# Minibinder variants against a HEAT repeat protein

The target is a HEAT repeat domain-containing protein from Actinomycetes.

Target sequence: MFGKKRETHFIVLNDLDDGREAVRRALETAAAEDVPGLQRALRILDGASVAEDPKIRWTRQVLEKAGIDPLEREVQAVREVRKELPGLPLVAAVEMVRALNPEARRKR

Starting binder sequence: SREEEREAERLAERLRPYLREMRRNPHISKPRAKRVFALLAALLVLGFPQYREIAEQVFEFLEKAADAQ

In silico complex, binder last:
Amino acid sequence: MFGKKRETHFIVLNDLDDGREAVRRALETAAAEDVPGLQRALRILDGASVAEDPKIRWTRQVLEKAGIDPLEREVQAVREVRKELPGLPLVAAVEMVRALNPEARRKR
Amino acid sequence: SREEEREAERLAERLRPYLREMRRNPHISKPRAKRVFALLAALLVLGFPQYREIAEQVFEFLEKAADAQ
Repeated sequence: MFGKKRETHFIVLNDLDDGREAVRRALETAAAEDVPGLQRALRILDGASVAEDPKIRWTRQVLEKAGIDPLEREVQAVREVRKELPGLPLVAAVEMVRALNPEARRKR
Repeated sequence: SREEEREAERLAERLRPYLREMRRNPHISKPRAKRVFALLAALLVLGFPQYREIAEQVFEFLEKAADAQ
């Protein structure tokens, strides 16, 4: 059975900066023929970090309409998201709400 | 990974005493509730299905505590 999805999910969804760092490390030891591909990967990761995820935009809009500050009232925010998307798993709702608070991702 | 699974187990074990205490006394301070939520979120991110039930129970309590304020 593949554990690859969980590892990929953790890397991609939890910290894009770790992905950038991994590419930078690979560039330090890359053969010349691999440099252009790694530089392209870095540009893609940079673009992903500036583009707003549609889920983040949607989540912000839902909470603004409800008058809920997701930084102060995280539990109520998660509940509101789940009301708007019946059947949404708890983990997904928590992830969506925490994505609005970059300091929560840095502080563990 | 095996290390992630051990981390999930440690987080779940940290949450069990909170759940027991909160069931006896349903009042929780805002700083403690934020800490419990942070532990819950960390456990959920690791994504092991055997902890789904405790995670739902903790969140249900946090909802009730938030409504009581």

All structures and binding outcomes described here are computational predictions, and none has been measured.

## Design 1: F37E

Phe37, in the binder's second helix, rests against Glu74, Val75, Val78 and Val94 of the target. When the F37E variant is assessed for binding, the prediction is a large loss relative to the parent sequence, which at this point is the starting binder.

The variant cannot be placed reliably on the target, so its contacts are unknown. Glutamate probably fails both by withdrawing a broad nonpolar surface from the target's valines and by bringing a negative charge close to target Glu74.

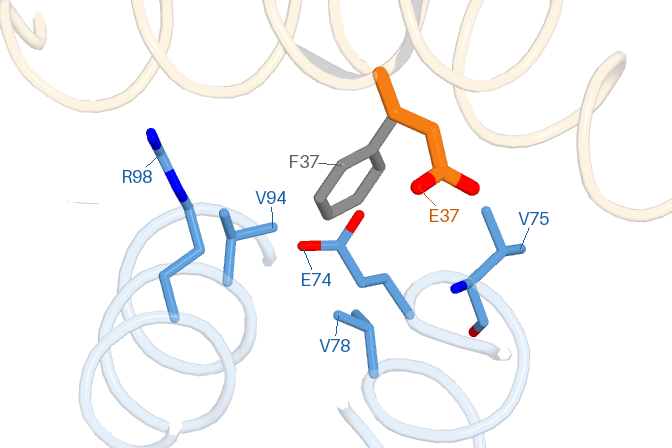
F37E superimposed on the parent's pose, with the old side chain in gray, the new one in orange, and target Glu74, Val75, Val78, Val94 and Arg98 in blue. In every panel, a dashed line is a polar contact in that particular model; the description keeps to bonds found in a majority of the models.

## Design 2: F37L

F37L exchanges the same binder ring, seated among the target's valines, for a branched aliphatic side chain. Under this mutation the interface is predicted to become weaker, and the parent sequence stays.

No dependable bound arrangement emerges, although the penalty is smaller than with glutamate. Leucine presumably preserves some hydrophobic contact while lacking the reach and flat face of phenylalanine.

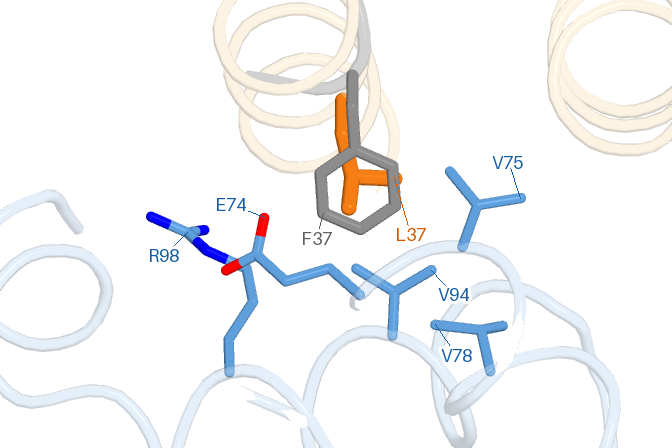
F37L beside target Glu74, Val75, Val78, Val94 and Arg98.

## Design 3: A41W+F59I

Binder Ala41, in the second helix, touches target Arg98, while Phe59, in the third, lies against target Val75, Val78 and Leu90. With A41W+F59I installed, the binder is expected to prove far inferior, and neither mutation is kept.

The modelled complex is too uncertain to show new contacts. Tryptophan may crowd a space suited to a methyl group, and isoleucine may leave nonpolar surface uncovered, but this design alone cannot apportion the loss.

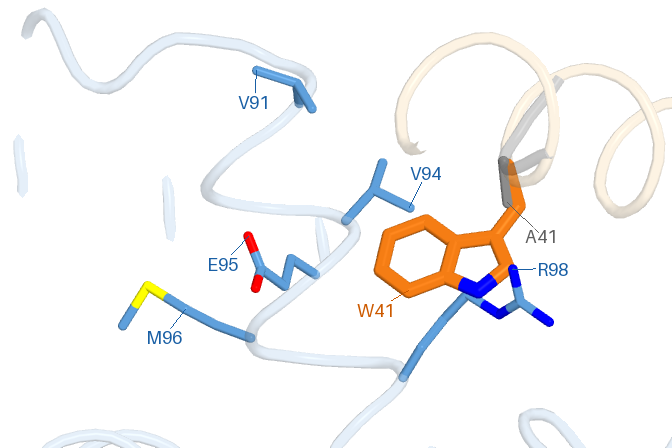
A41W overlaid on the parent's pose, with target Val91, Val94, Glu95, Met96 and Arg98.

## Design 4: E56W

Glu56, in the binder's third helix, forms a salt bridge with target Arg82 and leans on target Leu90. The binder is altered by E56W, and its predicted grip is greatly loosened. Glu56 is retained.

No clear binding geometry is found. Tryptophan could in principle pack against a leucine, but it cannot supply a countercharge to arginine. Loss of the ion pair, perhaps compounded by the bulk of the indole, is the likely cause.

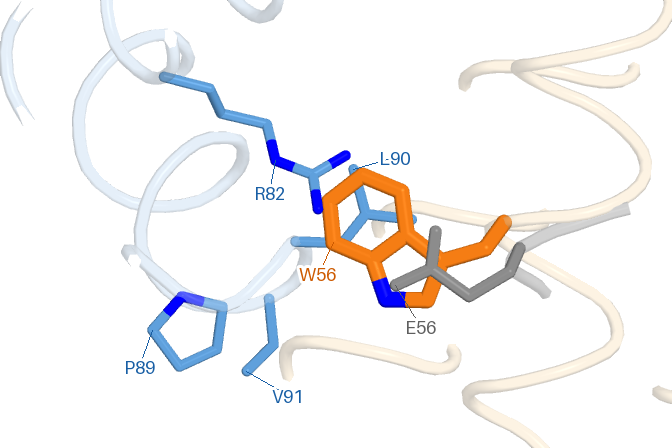
E56W overlaid on the parent's pose, with target Arg82, Pro89, Leu90 and Val91.

## Design 5: L44W

L44W enlarges a residue of the binder's second helix that nestles against target Leu90, Val91 and Val94. Against the parent sequence, it loses heavily on predicted binding and is set aside.

The variant's position on the target is unresolved. Since both side chains are hydrophobic, shape is the more plausible problem: a large, rigid indole may hold the helix away from a surface that leucine fits closely.

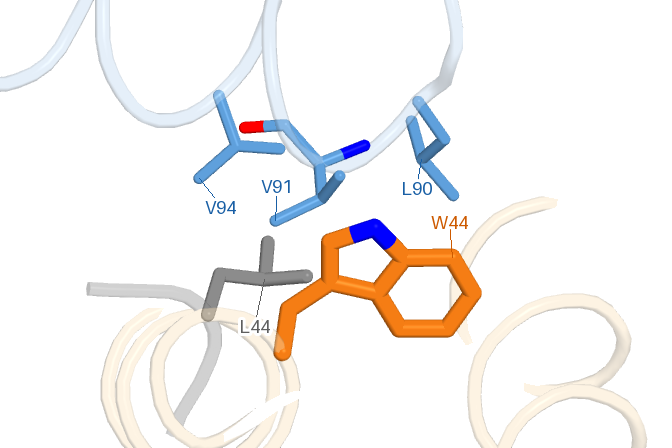
L44W beside target Leu90, Val91 and Val94.

## Design 6: F59I

Here F59I is made alone, removing the binder ring that covers target Val75, Val78 and Leu90. The computed result is a large loss of binding relative to the parent sequence, so Phe59 stays.

There is no trustworthy complex to inspect. Isoleucine is shorter and branches near the backbone, so it probably cannot span the same patch. This mutation is enough to produce a large loss without A41W, whose own effect remains unknown.

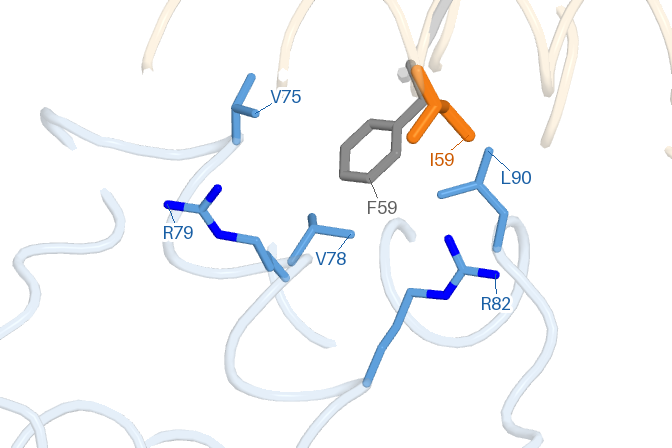
F59I overlaid on the parent's pose, with target Val75, Val78, Arg79, Arg82 and Leu90.

## Design 7: F37R

F37R puts a long, positively charged side chain where binder Phe37 meets target Glu74 and the neighboring valines. The interface is expected to become much weaker, and the mutation is dropped.

Arginine might seem a partner for target Glu74, but no settled structure supports such a pairing. With either charge faring badly here, the nonpolar character of the site appears to govern what it accepts.

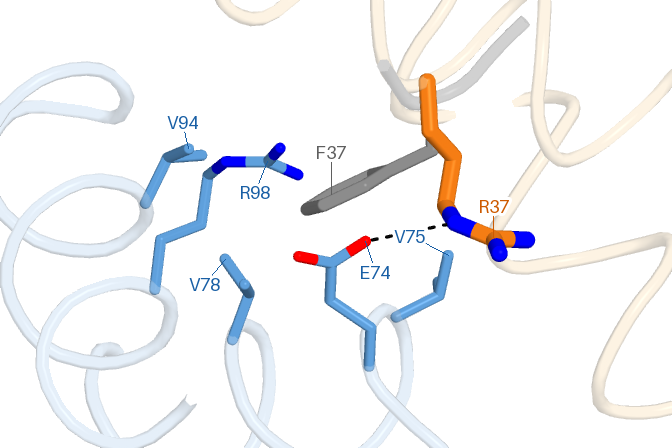
F37R beside target Glu74, Val75, Val78, Val94 and Arg98.

## Design 8: F37Q

F37Q offers the same valine-rich target patch a neutral amide in place of the binder's ring. With glutamine installed, the variant is predicted to be a far poorer binder, and the parent sequence stands.

Its contacts cannot be assigned, but charge is evidently not required for a large loss. Burying a polar group among valines costs hydrogen bonds to water, which may explain why glutamate, arginine and glutamine all fare worse than leucine.

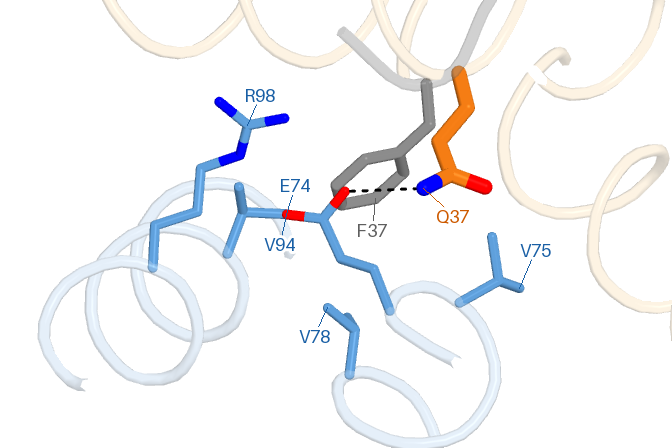
F37Q beside target Glu74, Val75, Val78, Val94 and Arg98.

## Design 9: L46V

Leu46, in the binder's second helix, makes no consistent contact with the target. L46V shortens it, and the computed hold on the target slackens sharply. Leucine is kept.

The variant has no well-defined docking, and contacts do not explain the loss. Valine favors helices less than leucine does, so the damage may lie in the binder's own fold.

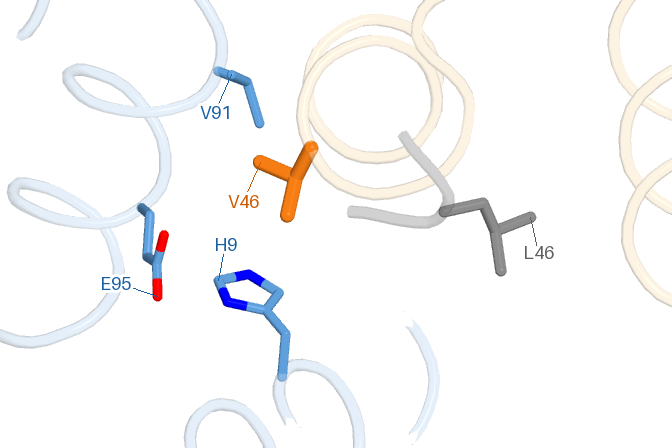
L46V overlaid on the parent's pose, with target His9, Val91 and Glu95.

## Design 10: G47Y

G47Y adds an aromatic side chain to the loop between the binder's second and third helices, where Gly47 has no lasting target contact. In the predictions it loses to the parent sequence by a wide margin and is not adopted.

No reliable complex is available to show why. Glycine allows backbone angles that are unfavorable for other residues, and the turn may need them to align the helices.

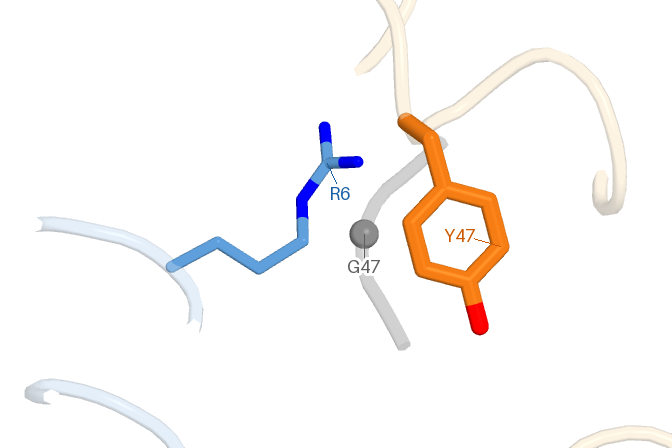
G47Y overlaid on the parent's pose, with target Arg6.

## Design 11: E63Q

Glu63, in the binder's third helix, lies against target Arg79. E63Q keeps its approximate shape and removes its charge. Modelled binding shows a large loss relative to the parent sequence, which is retained.

The placement of Gln63 is uncertain. Although the parent's contact is not a salt bridge, the result suggests that electrostatic attraction matters near target Arg79 and Arg82.

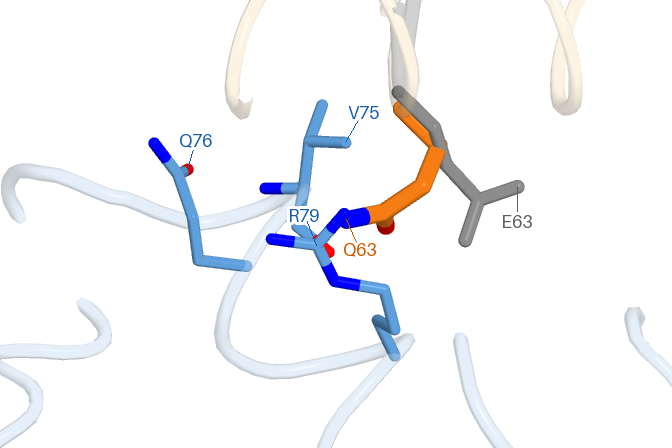
E63Q overlaid on the parent's pose, with target Val75, Gln76 and Arg79.

## Design 12: V45Q

Val45 sits in the binder's second helix without persistently touching the target. Under V45Q, the interface is predicted to become much stronger, and this variant becomes the parent sequence.

Gln45 has no regular partner on the target either, so direct contact does not account for the gain. Glutamine is more polar and better suited to a helix than valine, and may steady the segment carrying binder Phe37 and Leu44.

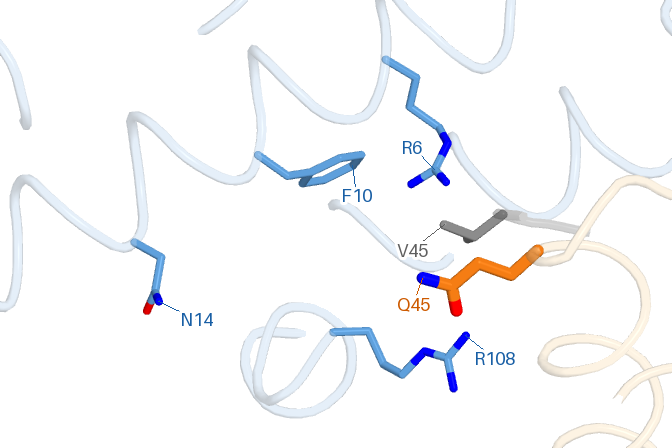
V45Q with target Arg6, Phe10, Asn14 and Arg108.

## Design 13: A55L

Ala55, in the binder's third helix, only grazes target Leu90. With A55L added to V45Q, the binder is expected to prove markedly inferior, so alanine stays.

The prediction yields no definite binding mode. The slight contact need not mean there is room to fill: leucine may collide with the target or disturb the packing of the binder's helices.

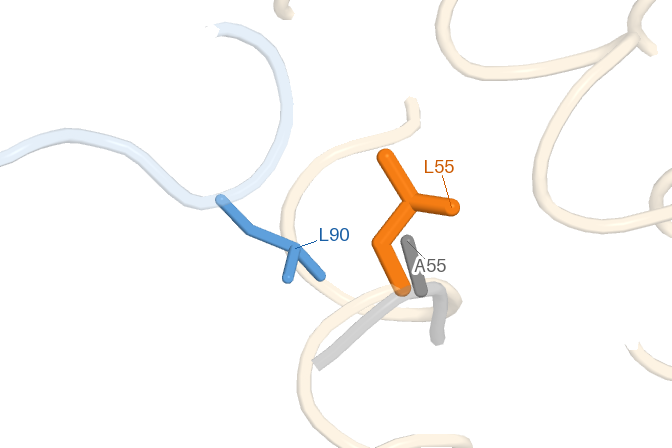
A55L overlaid on the parent's pose, with target Leu90.

## Design 14: F48L+I54L

Neither Phe48, in the binder's loop, nor Ile54, in its third helix, keeps in contact with the target. The binder is altered by F48L+I54L, and its predicted grip tightens. Both mutations join V45Q in the parent sequence.

Neither leucine engages the target consistently, and a salt bridge between binder Lys34 and target Glu74 disappears, so the contacts leave the gain unexplained. Better internal packing is possible, but neither mutation can be credited separately.

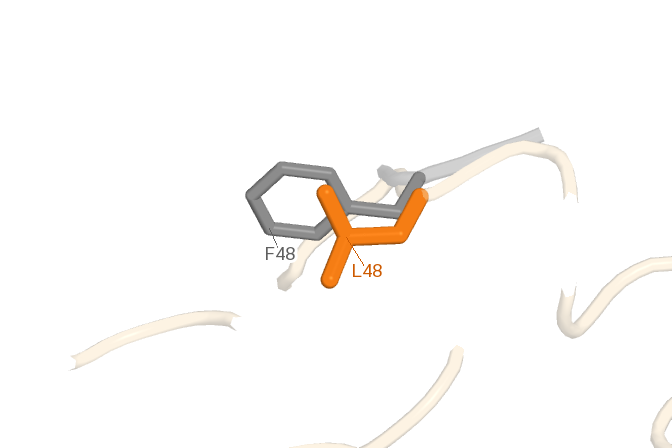
F48L in close-up, with no target residue near enough to draw.

## Design 15: F37E

F37E is now made in the updated binder, where Phe37 still meets target Glu74, Val75, Val78 and Val94. Against this parent sequence, it falls far behind on predicted binding and is rejected.

Again no credible bound structure results. The gains made elsewhere apparently cannot compensate for placing a carboxylate on this largely nonpolar patch.

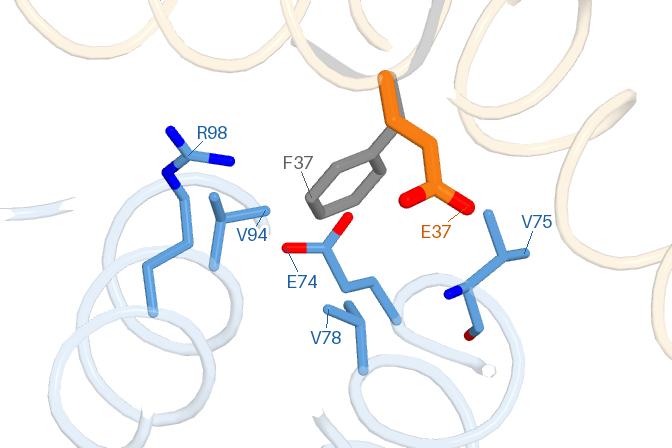
F37E overlaid on the current parent's pose, with target Glu74, Val75, Val78, Val94 and Arg98.

## Design 16: F61A

F61A removes a ring from the binder's third helix that has no stable contact with the target. The computed result is a gain in binding over the parent sequence, and the mutation is carried forward.

Ala61 also stays out of the interface, but binder Lys30 gains a salt bridge with target Glu72. The smaller, helix-favoring residue may let the helices settle differently, though any link to that ion pair is an inference.

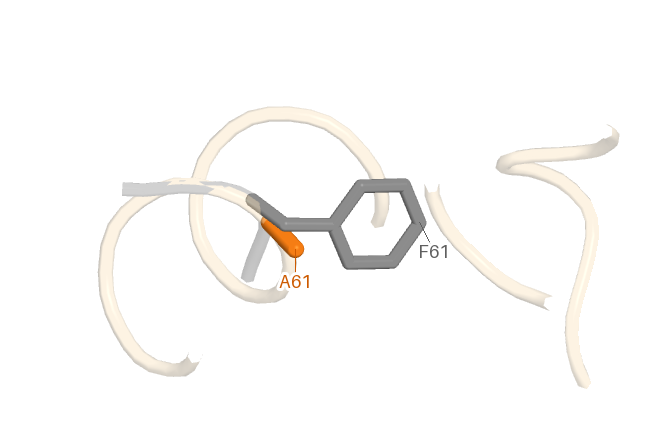
F61A in close-up, with no target residue within drawing range.

## Design 17: D67W

Asp67, near the end of the binder's third helix, forms a salt bridge with target Arg79. Under D67W, the interface is predicted to weaken, and the parent sequence is unchanged.

Trp67 lies against target Gln76 and Arg79. Binder Glu63 now forms a salt bridge with that arginine, and binder Lys30 gains packing against target Glu72. These additions seem not to repay the loss of aspartate's charge, so a richer set of contacts need not mean a better design.

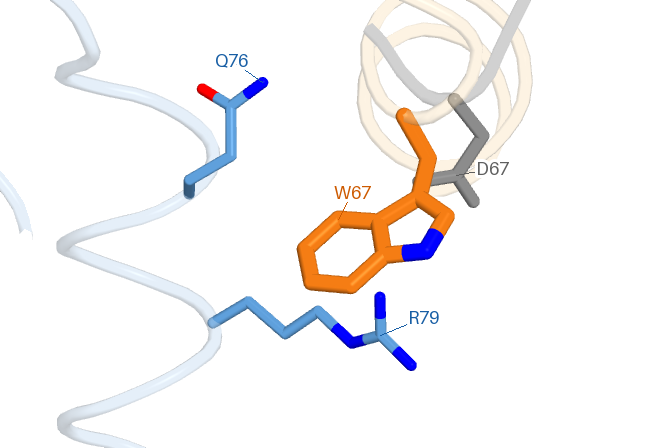
D67W beside target Gln76 and Arg79.

## The resulting binder

The best variant is design 16, which carries V45Q+F48L+I54L+F61A. Its interface is modelled with confidence, and its predicted binding is far better than that of the starting binder.

Final binder sequence: SREEEREAERLAERLRPYLREMRRNPHISKPRAKRVFALLAALLQLGLPQYRELAEQVFEALEKAADAQ

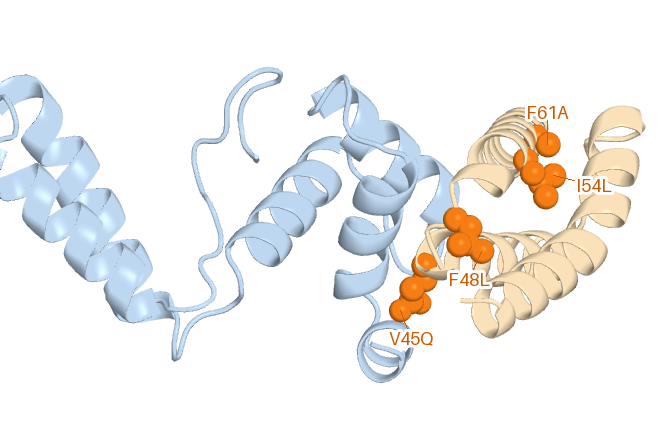
The whole final complex, with the target in pale blue, the binder in pale orange, and side chains that differ from the start as orange spheres.

## What the target asks of a binder

The predictions favor a closely fitted hydrophobic center over target Val75, Val78, Leu90, Val91 and Val94. Among the residues tried, the binder does best with phenylalanine at 37 and 59 and leucine at 44. Smaller aliphatic replacements for the rings, polar or charged residues at 37, and extra bulk at 44 or 55 are all disfavored.

Beside this center, they favor acidic side chains at binder positions 56, 63 and 67, facing target Arg82 and Arg79, over the neutral replacements tried. In the final model, binder Lys30 also pairs with target Glu72, and binder Lys34 hydrogen-bonds to the backbone of target Leu71 and Glu72. Binder Ala41 and Leu62 touch target Arg98 and Val75, respectively. None of these supporting residues is mutated alone, so their importance is less certain.

Away from direct contact, the predictions favor keeping binder Leu46 and Gly47, together with Gln45, the Leu48 and Leu54 pair, and Ala61. Every predicted gain comes from such positions, which suggests preserving the hydrophobic center and its acidic border while refining the scaffold that presents them.